# Mutating a nanobody against UPF0260 protein OG2516_17096

Target, UPF0260 protein OG2516_17096 from Pseudomonadota: MPTAPAPARCSPMSDADDDPIPRDGLREGYWRDTPLTRMSAREWEALCDGCGKCCLNKLEDEESGEVALTRVACRLLDDASCRCAQYEIRHHFVPDCIRLTPATIPEHLYWLPQTCAYRLVHEGRDLFHWHPLISGTPETVHAAGVSVRGLTVPEFEVAEDEWEDHIIEEP

Starting nanobody (both chains numbered sequentially): EVQLVESGGGLVQTGGSLRLSCTASGSLASLNTVGWYRQVPGTQYELVAGIFSGGPLMYEDSVKGRFTISRDNAKNTLYLQMNSLKPEDTGMYYCAGLDRKEGETSWGQGTQVTVSS

Predicted starting complex, target first:
């Protein structure tokens, strides 16, 4: 499969040492009833389940457009927390990191994880029961086997021409 | 879609026990993540206990050592044994399950647990 690196993505989650955004101050069930463009910044950030998949480097088949996920992680990803270590200034370190917004979701659906809350809500679907907004804990995404915790190698340890050896199925 | 129906809730005194049951209309074994959730009046939902795909059992910190989740696939039933109940355990308890092939979580209708002082 001839491939080129897919565009980098960013988790909207904050510092690697922090838990996901707490549910205090969020409208109850807002992801079901609030248009994406009307969500507060905090509600938008809290939709992220913390799976870490968007911070994995991807390979795109130049002919078919198919996207393969690799376990080769963005240098900012903390594998243990599955959060971006320098979220607020991430574009300083990773200029191609995608800024996911309500307006840009359609152009990113081709690579967004199948379990991604932004995809689910965009498609009019409810969150899964293991989502932190429903469970009240950041740990359920990991227990459900959906996150990248413990599955990654940092991109600075893998030459780009070796990324094809690290292709994985989406957890 | 698998339908889930809870039973076993009720009124119990502090220190008492209840056993909740969640019966699946289809195969419970097809649900690779299952759990019990609760909503205390005026609050948001929270996981009480879960059995997640190949992983360890999960319990919310406040129920560890007091509650036990189990599943019996032969009876198509998920259980929550609740011992040493406290007033703060009062709430509506729901079971939930997900088969990732079907792509959506199934929820029960809920069963009320009320723990009196």
């Amino acid at each position: 499969m001839p491939t080129a690196p897919a565009p980098a993505r960013c988790s909207p989650m904050s510092d690697a040492d922090d838990d996901p955004i707490p549910r205090d101050g969020l409208r109850e069930g807002y992801w079901r009833d609030t248009p994406l463009t009307r969500m507060s910044a905090r509600e938008w950030e809290a939709l992220c389940d913390g799976c870490g998949k968007c911070c994995l480097n991807k390979l795109e088949d130049e002919e078919s457009g198919e996207v393969a996920l690799t376990r080769v992680a963005c240098r900012l990803l903390d594998d243990a927390s599955c959060r971006c270590a320098q979220y607020e200034i991430r574009h300083h370190f990773v200029p191609d990191c995608i800024r996911l917004t309500p307006a840009t979701i359609p152009e990113h659906l081709y690579w967004l994880p199948q379990t991604c809350a932004y995809r689910l809500v965009h498609e009019g679907r409810d969150l899964f029961h293991w989502h932190p907004l429903i469970s009240g804990t950041p740990e359920t995404v990991h227990a459900a086997g959906v996150s990248v915790r413990g599955l990654t190698v940092p991109e600075f340890e893998v030459a780009e021409d070796e990324w094809e050896d690290h292709i994985i199925e989406e957890p | 879609e698998v339908q889930l129906v809870e039973s076993g809730g009720g009124l119990v005194q502090t220190g008492g026990s209840l056993r909740l049951s969640c019966t699946a209309s289809g195969s419970l074994a097809s649900l690779n993540t299952v759990g019990w959730y609760r909503q205390v009046p005026g609050t948001q939902y929270e996981l009480v206990a879960g059995i997640f795909s190949g992983g360890p059992l999960m319990y919310e910190d406040s129920v560890k050592g007091r509650f036990t989740i189990s599943r019996d696939n032969a009876k198509n039933t998920l259980y929550l044994q609740m011992n040493s109940l406290k007033p703060e355990d009062t709430g509506m308890y729901y079971c939930a399950g997900l088969d990732r092939k079907e792509g959506e979580t199934s929820w029960g209708q809920g069963t009320q647990v009320t723990v009196s002082s």

All structures and binding effects here were predicted by computation, and none was measured.

## Step 1: F52L+S53Y

Our model suggested that F52L+S53Y greatly hindered recognition of the target, so the starting nanobody remained the template, the design on which new mutations were made. In CDR2, F52 had rested against target H129, T140, A143 and A144, while S53 only grazed the two alanines. The variant could not be placed reliably. Losing the ring at 52, crowding at 53, or both may have been responsible.

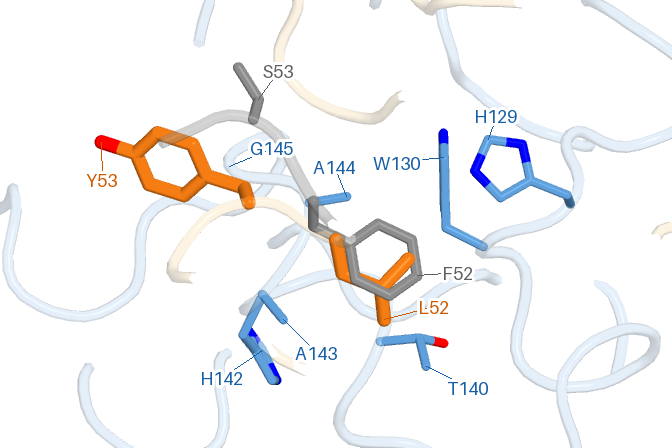
F52L+S53Y near target H129, T140, A143 and A144, with old side chains gray, new ones orange and target residues blue. Throughout, dashed lines are the polar contacts of just the one model drawn; the text follows the consensus of the predictions, so the two can differ.

## Step 2: M58R+G97D+E104L

According to the prediction, the M58R+G97D+E104L variant bound far worse than the template. Binder M58 had lain against target E139, T140 and A143, while CDR3 residues G97 and E104 brushed target H129 and R125, respectively. Arginine might seem a natural partner for target E139, but no dependable complex emerged to show such a pairing.

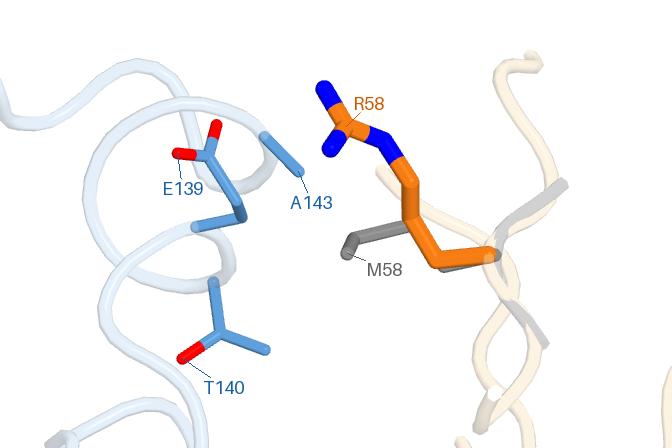
M58R laid onto the template's pose, beside target E139, T140 and A143.

## Step 3: T33S+M58L

As a result of T33S+M58L, predicted affinity was gained, and this variant became the template. In CDR1, S33 kept the backbone hydrogen bond to target H129 but lacked threonine's second bond to it and its contact with target A144. Binder L58 covered the same three residues as methionine, and framework Q44 gained contact with target E28. The less flexible leucine may have suited the helical surface, although the contacts did not clearly explain the gain.

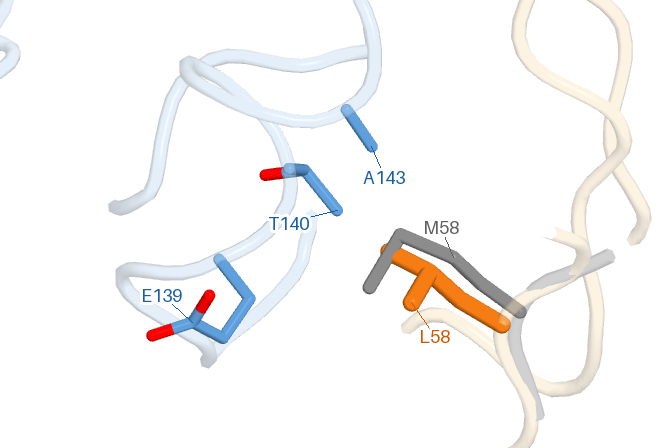
M58L against target E139, T140 and A143.

## Step 4: S33P+L58F+K101R

Our model suggested that S33P+L58F+K101R severely impaired recognition, and the template was kept. No reliable binding arrangement was found. Proline has no amide hydrogen and restricts the backbone, so it may have disrupted the bond from S33 to target H129. Phenylalanine also added bulk at binder position 58, whereas K101 had no stable contact to lose.

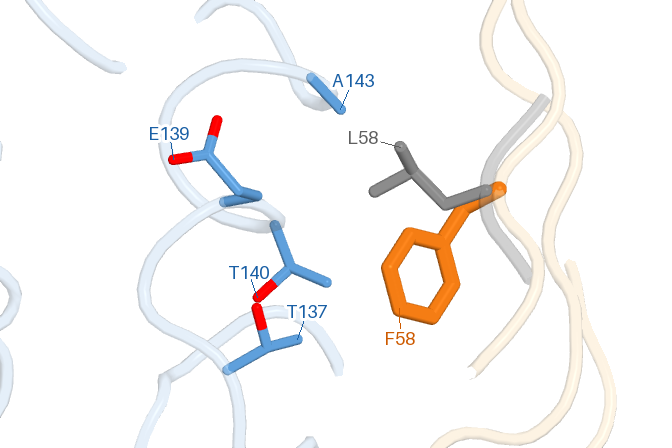
L58F overlaid on the template's pose, near target T137, E139, T140 and A143.

## Step 5: S53R+L98I

The S53R+L98I variant was predicted to bind far worse than the template and was dropped. Binder L98 had leaned on target F128, and S53 had skimmed target A143 and A144, but neither replacement held a lasting contact. The nanobody shifted, and its Q44 parted from target E28. A long charged side chain at 53 or branching near the backbone at 98 may have fitted poorly.

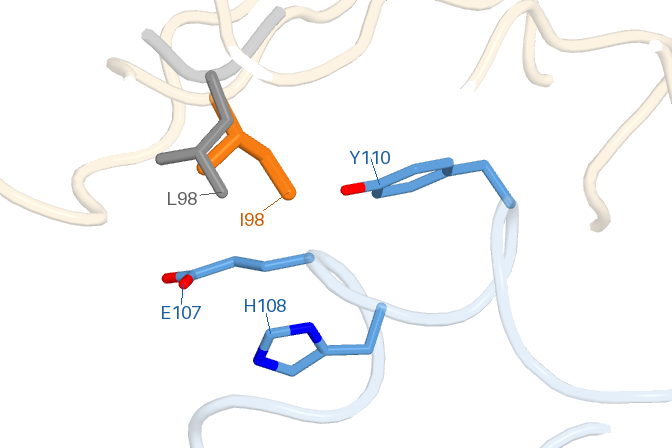
L98I with the old binder laid onto the new pose, near target E107, H108 and Y110.

## Step 6: L98A+R100L+G103L

With L98A+R100L+G103L, computed affinity rose, and all three CDR3 mutations entered the template. The smaller A98 still touched target F128. R100 had lacked a stable partner in the previous template, whereas L100 met target F128 and V146. L103 gave up glycine's backbone hydrogen bond to target R125 and also settled against F128. Elsewhere, binder S33 gained a second hydrogen bond to target H129.

Surrounding an aromatic ring with nonpolar side chains shields it from water, a plausible source of the gain, although no single mutation could be credited.

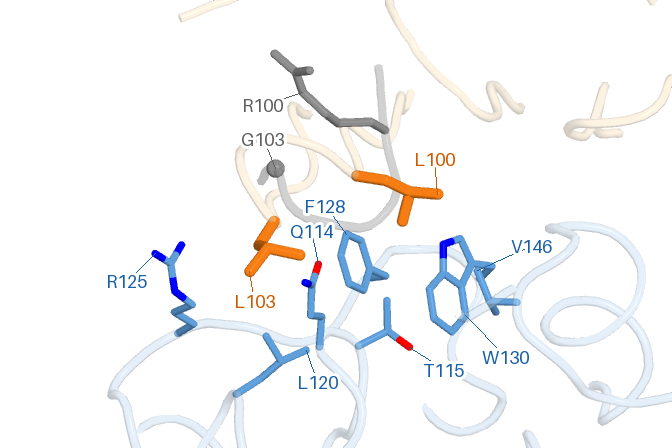
R100L+G103L among target residues including R125, F128, W130 and V146.

## Step 7: S53P+L103N+T105Q

Our model suggested that S53P+L103N+T105Q left recognition about the same, so the template stood. P53 rested on target A144, and N103 traded contact with target F128 for a backbone hydrogen bond to target R125. Q105 bonded to the target backbone at L127 as well as H129, and its packing moved from H129 to F128.

Binder Y45 gained contact with target I134, while P56 left target A143 and E102 lost its backbone bond to target R125. These exchanges apparently balanced out.

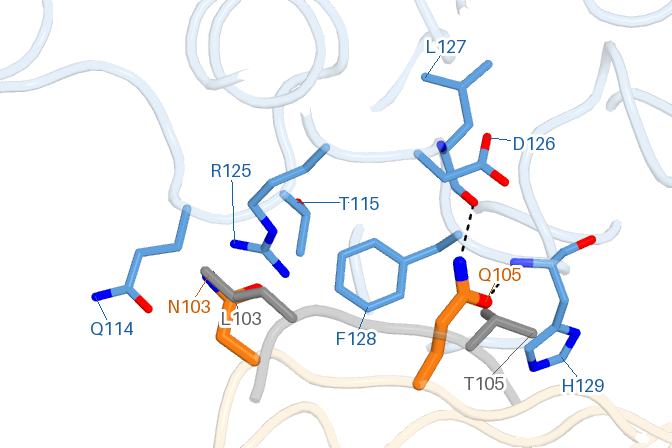
L103N+T105Q beside target R125, L127, F128 and H129.

## Step 8: S33Y+G97K

According to the prediction, the S33Y+G97K variant bound much more weakly than the template, and it was discarded. Both original residues were small and lay beside target H129, with S33 bonding to it twice. The variant had no trustworthy placement, possibly because there was too little room for large side chains around that histidine.

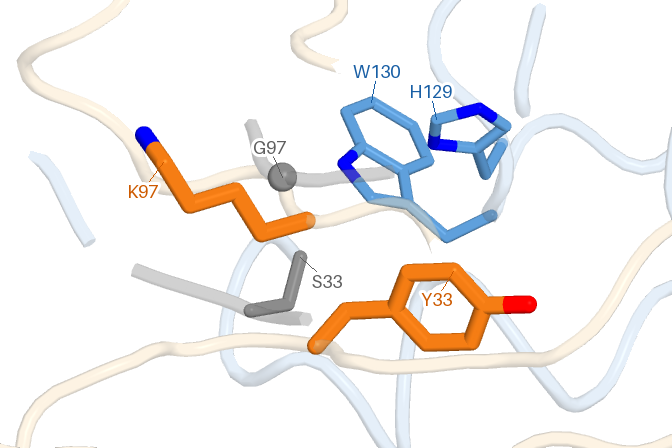
S33Y+G97K next to target H129 and W130.

## Step 9: F52H+L58G+A98I

As a result of F52H+L58G+A98I, much of the predicted affinity was lost, and the template was retained. Binder F52 and L58 had together covered target E139, T140, A143 and A144. Histidine is more polar than phenylalanine and glycine has no side chain, so that cover probably suffered, while I98 added bulk where alanine had met target F128. The modelled complex was too uncertain to confirm either effect.

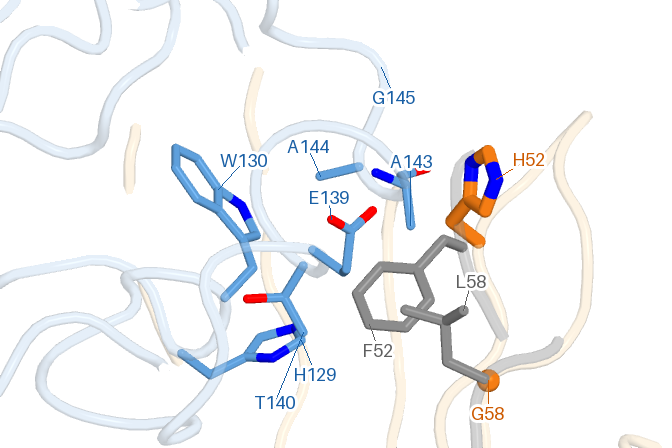
F52H+L58G superimposed on the template's pose, near target E139, T140, A143 and A144.

## Step 10: L58Y+L103I+E104L

Our model suggested that L58Y+L103I+E104L hindered recognition, and it was not carried forward. The nanobody adopted a different pose. Y58 kept target T140 and A143 but lost E139, and I103 touched target D126 as well as F128. L104 reached target P5, H129 and I134, where glutamate had only grazed F128. The new contacts apparently did not make up for leaving the earlier arrangement.

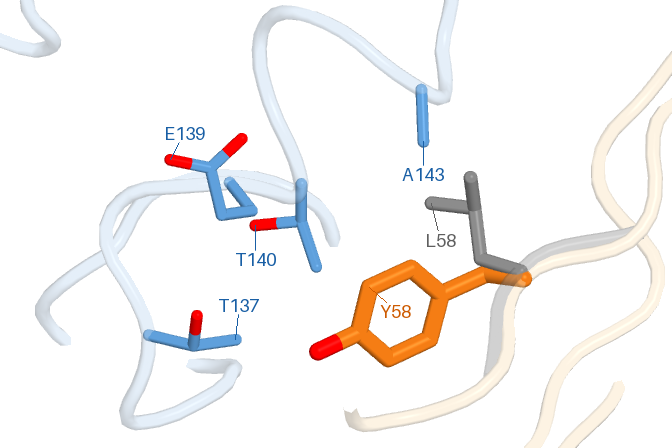
L58Y with the old binder laid onto the new pose, beside target E139, T140 and A143.

## Step 11: F52P+D99G+L103E

The prediction had the F52P+D99G+L103E variant binding far worse than the template, which stayed in place. No convincing complex was obtained. Proline removed the ring that had covered target T140, A143 and A144, and glutamate put a charge where L103 had met target F128. D99 had made little contact, though glycine there could have loosened CDR3.

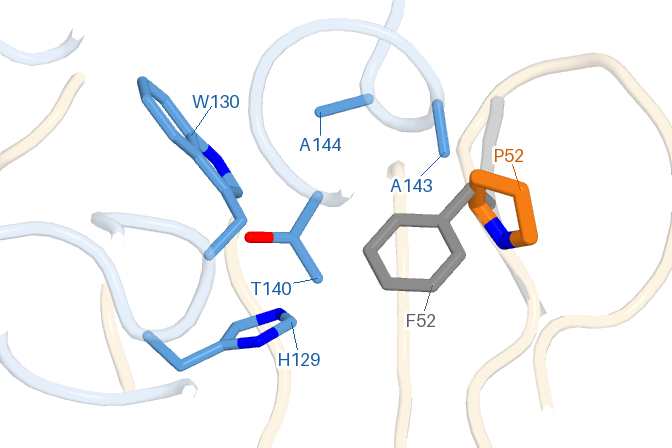
F52P laid onto the template's pose, near target T140, A143 and A144.

## Step 12: F52I+E102Y+L103Y

Following F52I+E102Y+L103Y, modelled affinity fell steeply, and the variant was set aside. I52 held target A143 and A144 but no longer reached T140. Y102 lost the backbone hydrogen bond to target R125, while Y103 formed one and spread across target Q114, T115 and F128. Binder T105 also gained contact with that phenylalanine.

However, binder S33 and Y45 lost their backbone bonds to target H129 and R23, respectively, and P56 left target A143. These scattered losses may have outweighed the local gains.

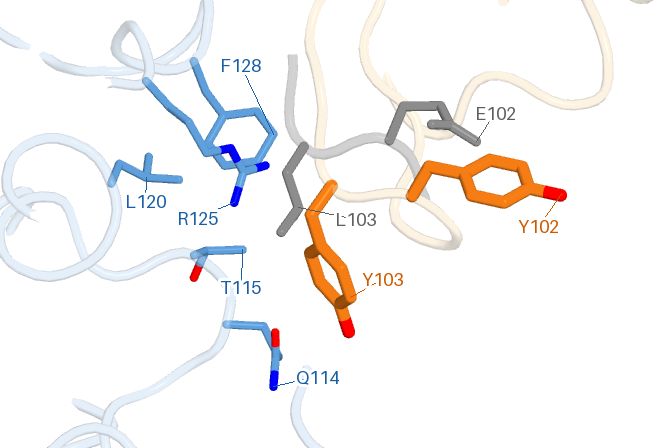
E102Y+L103Y near target Q114, T115, R125 and F128.

## Step 13: L103V+T105V

Our model suggested that L103V+T105V had little effect on recognition, and the template was unchanged. V103 stayed on target F128 and added packing and a backbone hydrogen bond with target R125. V105, lacking threonine's hydroxyl, lost the bond to the backbone of target H129 but lay against both H129 and F128. The extra contacts may have offset that loss.

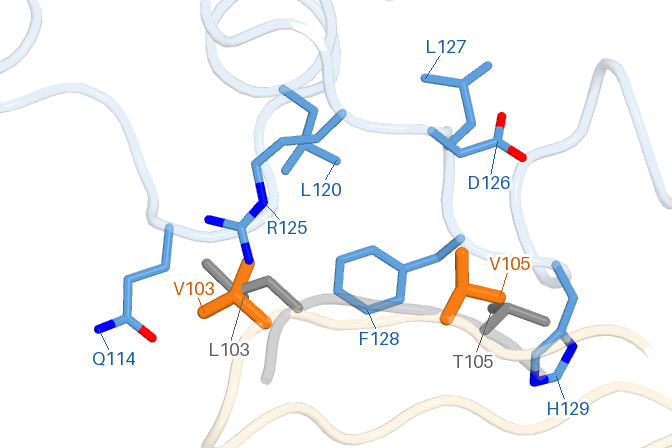
L103V+T105V alongside target R125, F128 and H129.

## Step 14: S33Y+A98Y

According to the prediction, the S33Y+A98Y variant bound far less well than the template, and it was not kept. Tyrosines replaced the small residues that had bonded to target H129 and touched target F128. Crowding at either site was a plausible cause, but the variant's position was too uncertain to tell.

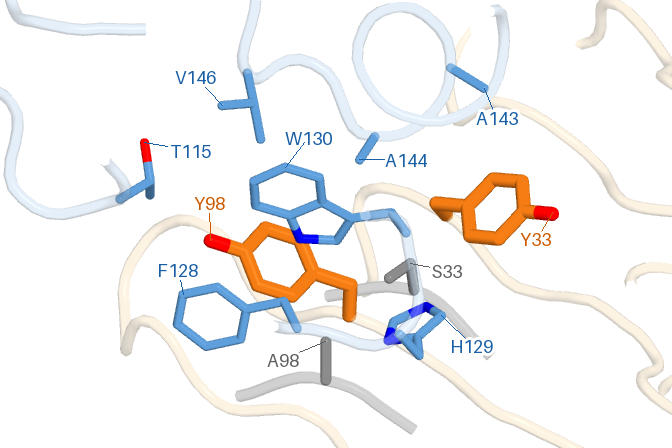
S33Y+A98Y near target F128, H129, W130 and A144.

## Step 15: F52L+S53I

As a result of F52L+S53I, predicted affinity dropped sharply, leaving the template as it was. L52 touched target A143 and A144 but, like isoleucine earlier, missed T140. I53 settled on target A144, yet binder Y37, P56 and L100 lost their respective contacts with target I134, A143 and V146. The F52 ring may have helped seat the wider interface, although it was never mutated alone.

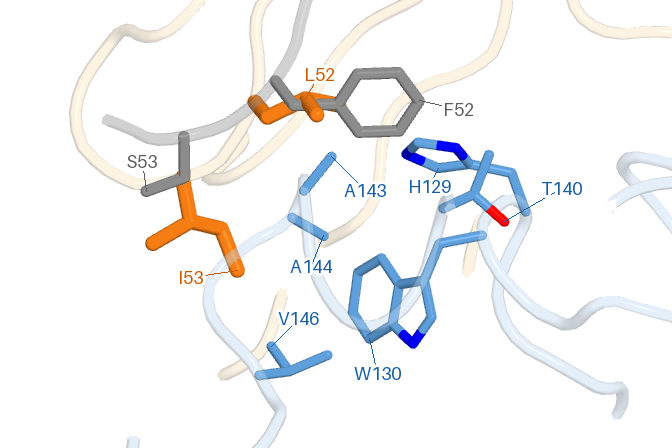
F52L+S53I beside target T140, A143, A144 and V146.

## Step 16: L100Y+T105K

Our model suggested that L100Y+T105K strongly hindered recognition, and the variant was dropped. L100 had bridged target F128 and V146, and T105 had bonded to the backbone of target H129. No credible pose emerged. Losing that bond was an unlikely sole cause, since valine had been tolerated at 105. Lysine's charge or tyrosine's bulk may have mattered more.

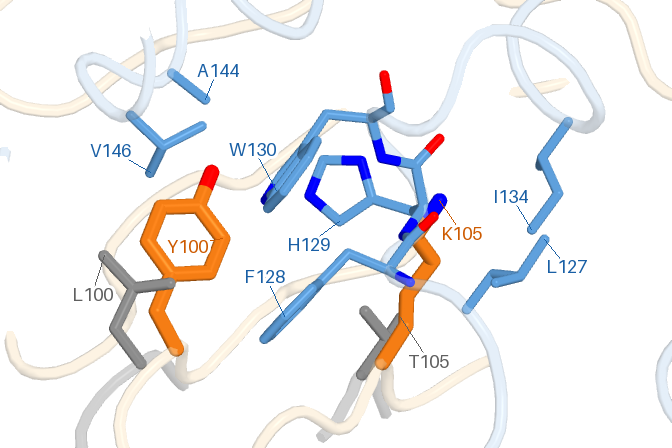
L100Y+T105K overlaid on the template's pose, near target F128, H129 and V146.

## The final design: T33S+M58L+L98A+R100L+G103L

The best design was the template from step 6, which included the mutations from step 3. It was predicted to bind far better than the starting nanobody, with a confidently modelled interface.

Final sequence: EVQLVESGGGLVQTGGSLRLSCTASGSLASLNSVGWYRQVPGTQYELVAGIFSGGPLLYEDSVKGRFTISRDNAKNTLYLQMNSLKPEDTGMYYCAGADLKELETSWGQGTQVTVSS

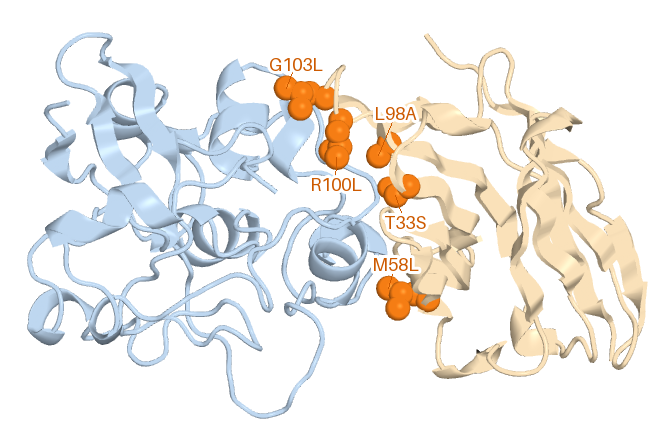
The whole final complex, with the target pale blue, the binder pale orange and the side chains changed from the start as orange spheres.

## What this target wanted from a binder

The predictions favored a close fit around target H129, with hydrogen bonds from binder S33, Y37 and T105 and packing from A96 and W107. Framework residues extended the interface: Y37 and W107 touched target I134, L47 paired its backbone with target S135, and Q39 and Y45 bonded to target E28 and R23. These framework positions were never varied.

They also favored nonpolar cover on two patches. Aromatic F52 and aliphatic L58, helped by P56, covered target E139, T140, A143 and A144. A small A98 and leucines at 100 and 103 surrounded target F128, with L100 also reaching target V146. The binder tolerated proline at 53, asparagine or valine at 103 and glutamine or valine at 105, without a predicted gain.

The predictions disfavored variants that replaced binder F52, put proline or tyrosine at 33, charged residues at 97, large residues at 53, or isoleucine or tyrosine at 98. The same held for arginine, glycine or aromatics at 58, and for tyrosine at 100 paired with lysine at 105. Because every step combined mutations, these were patterns across variants and not verdicts on single residues.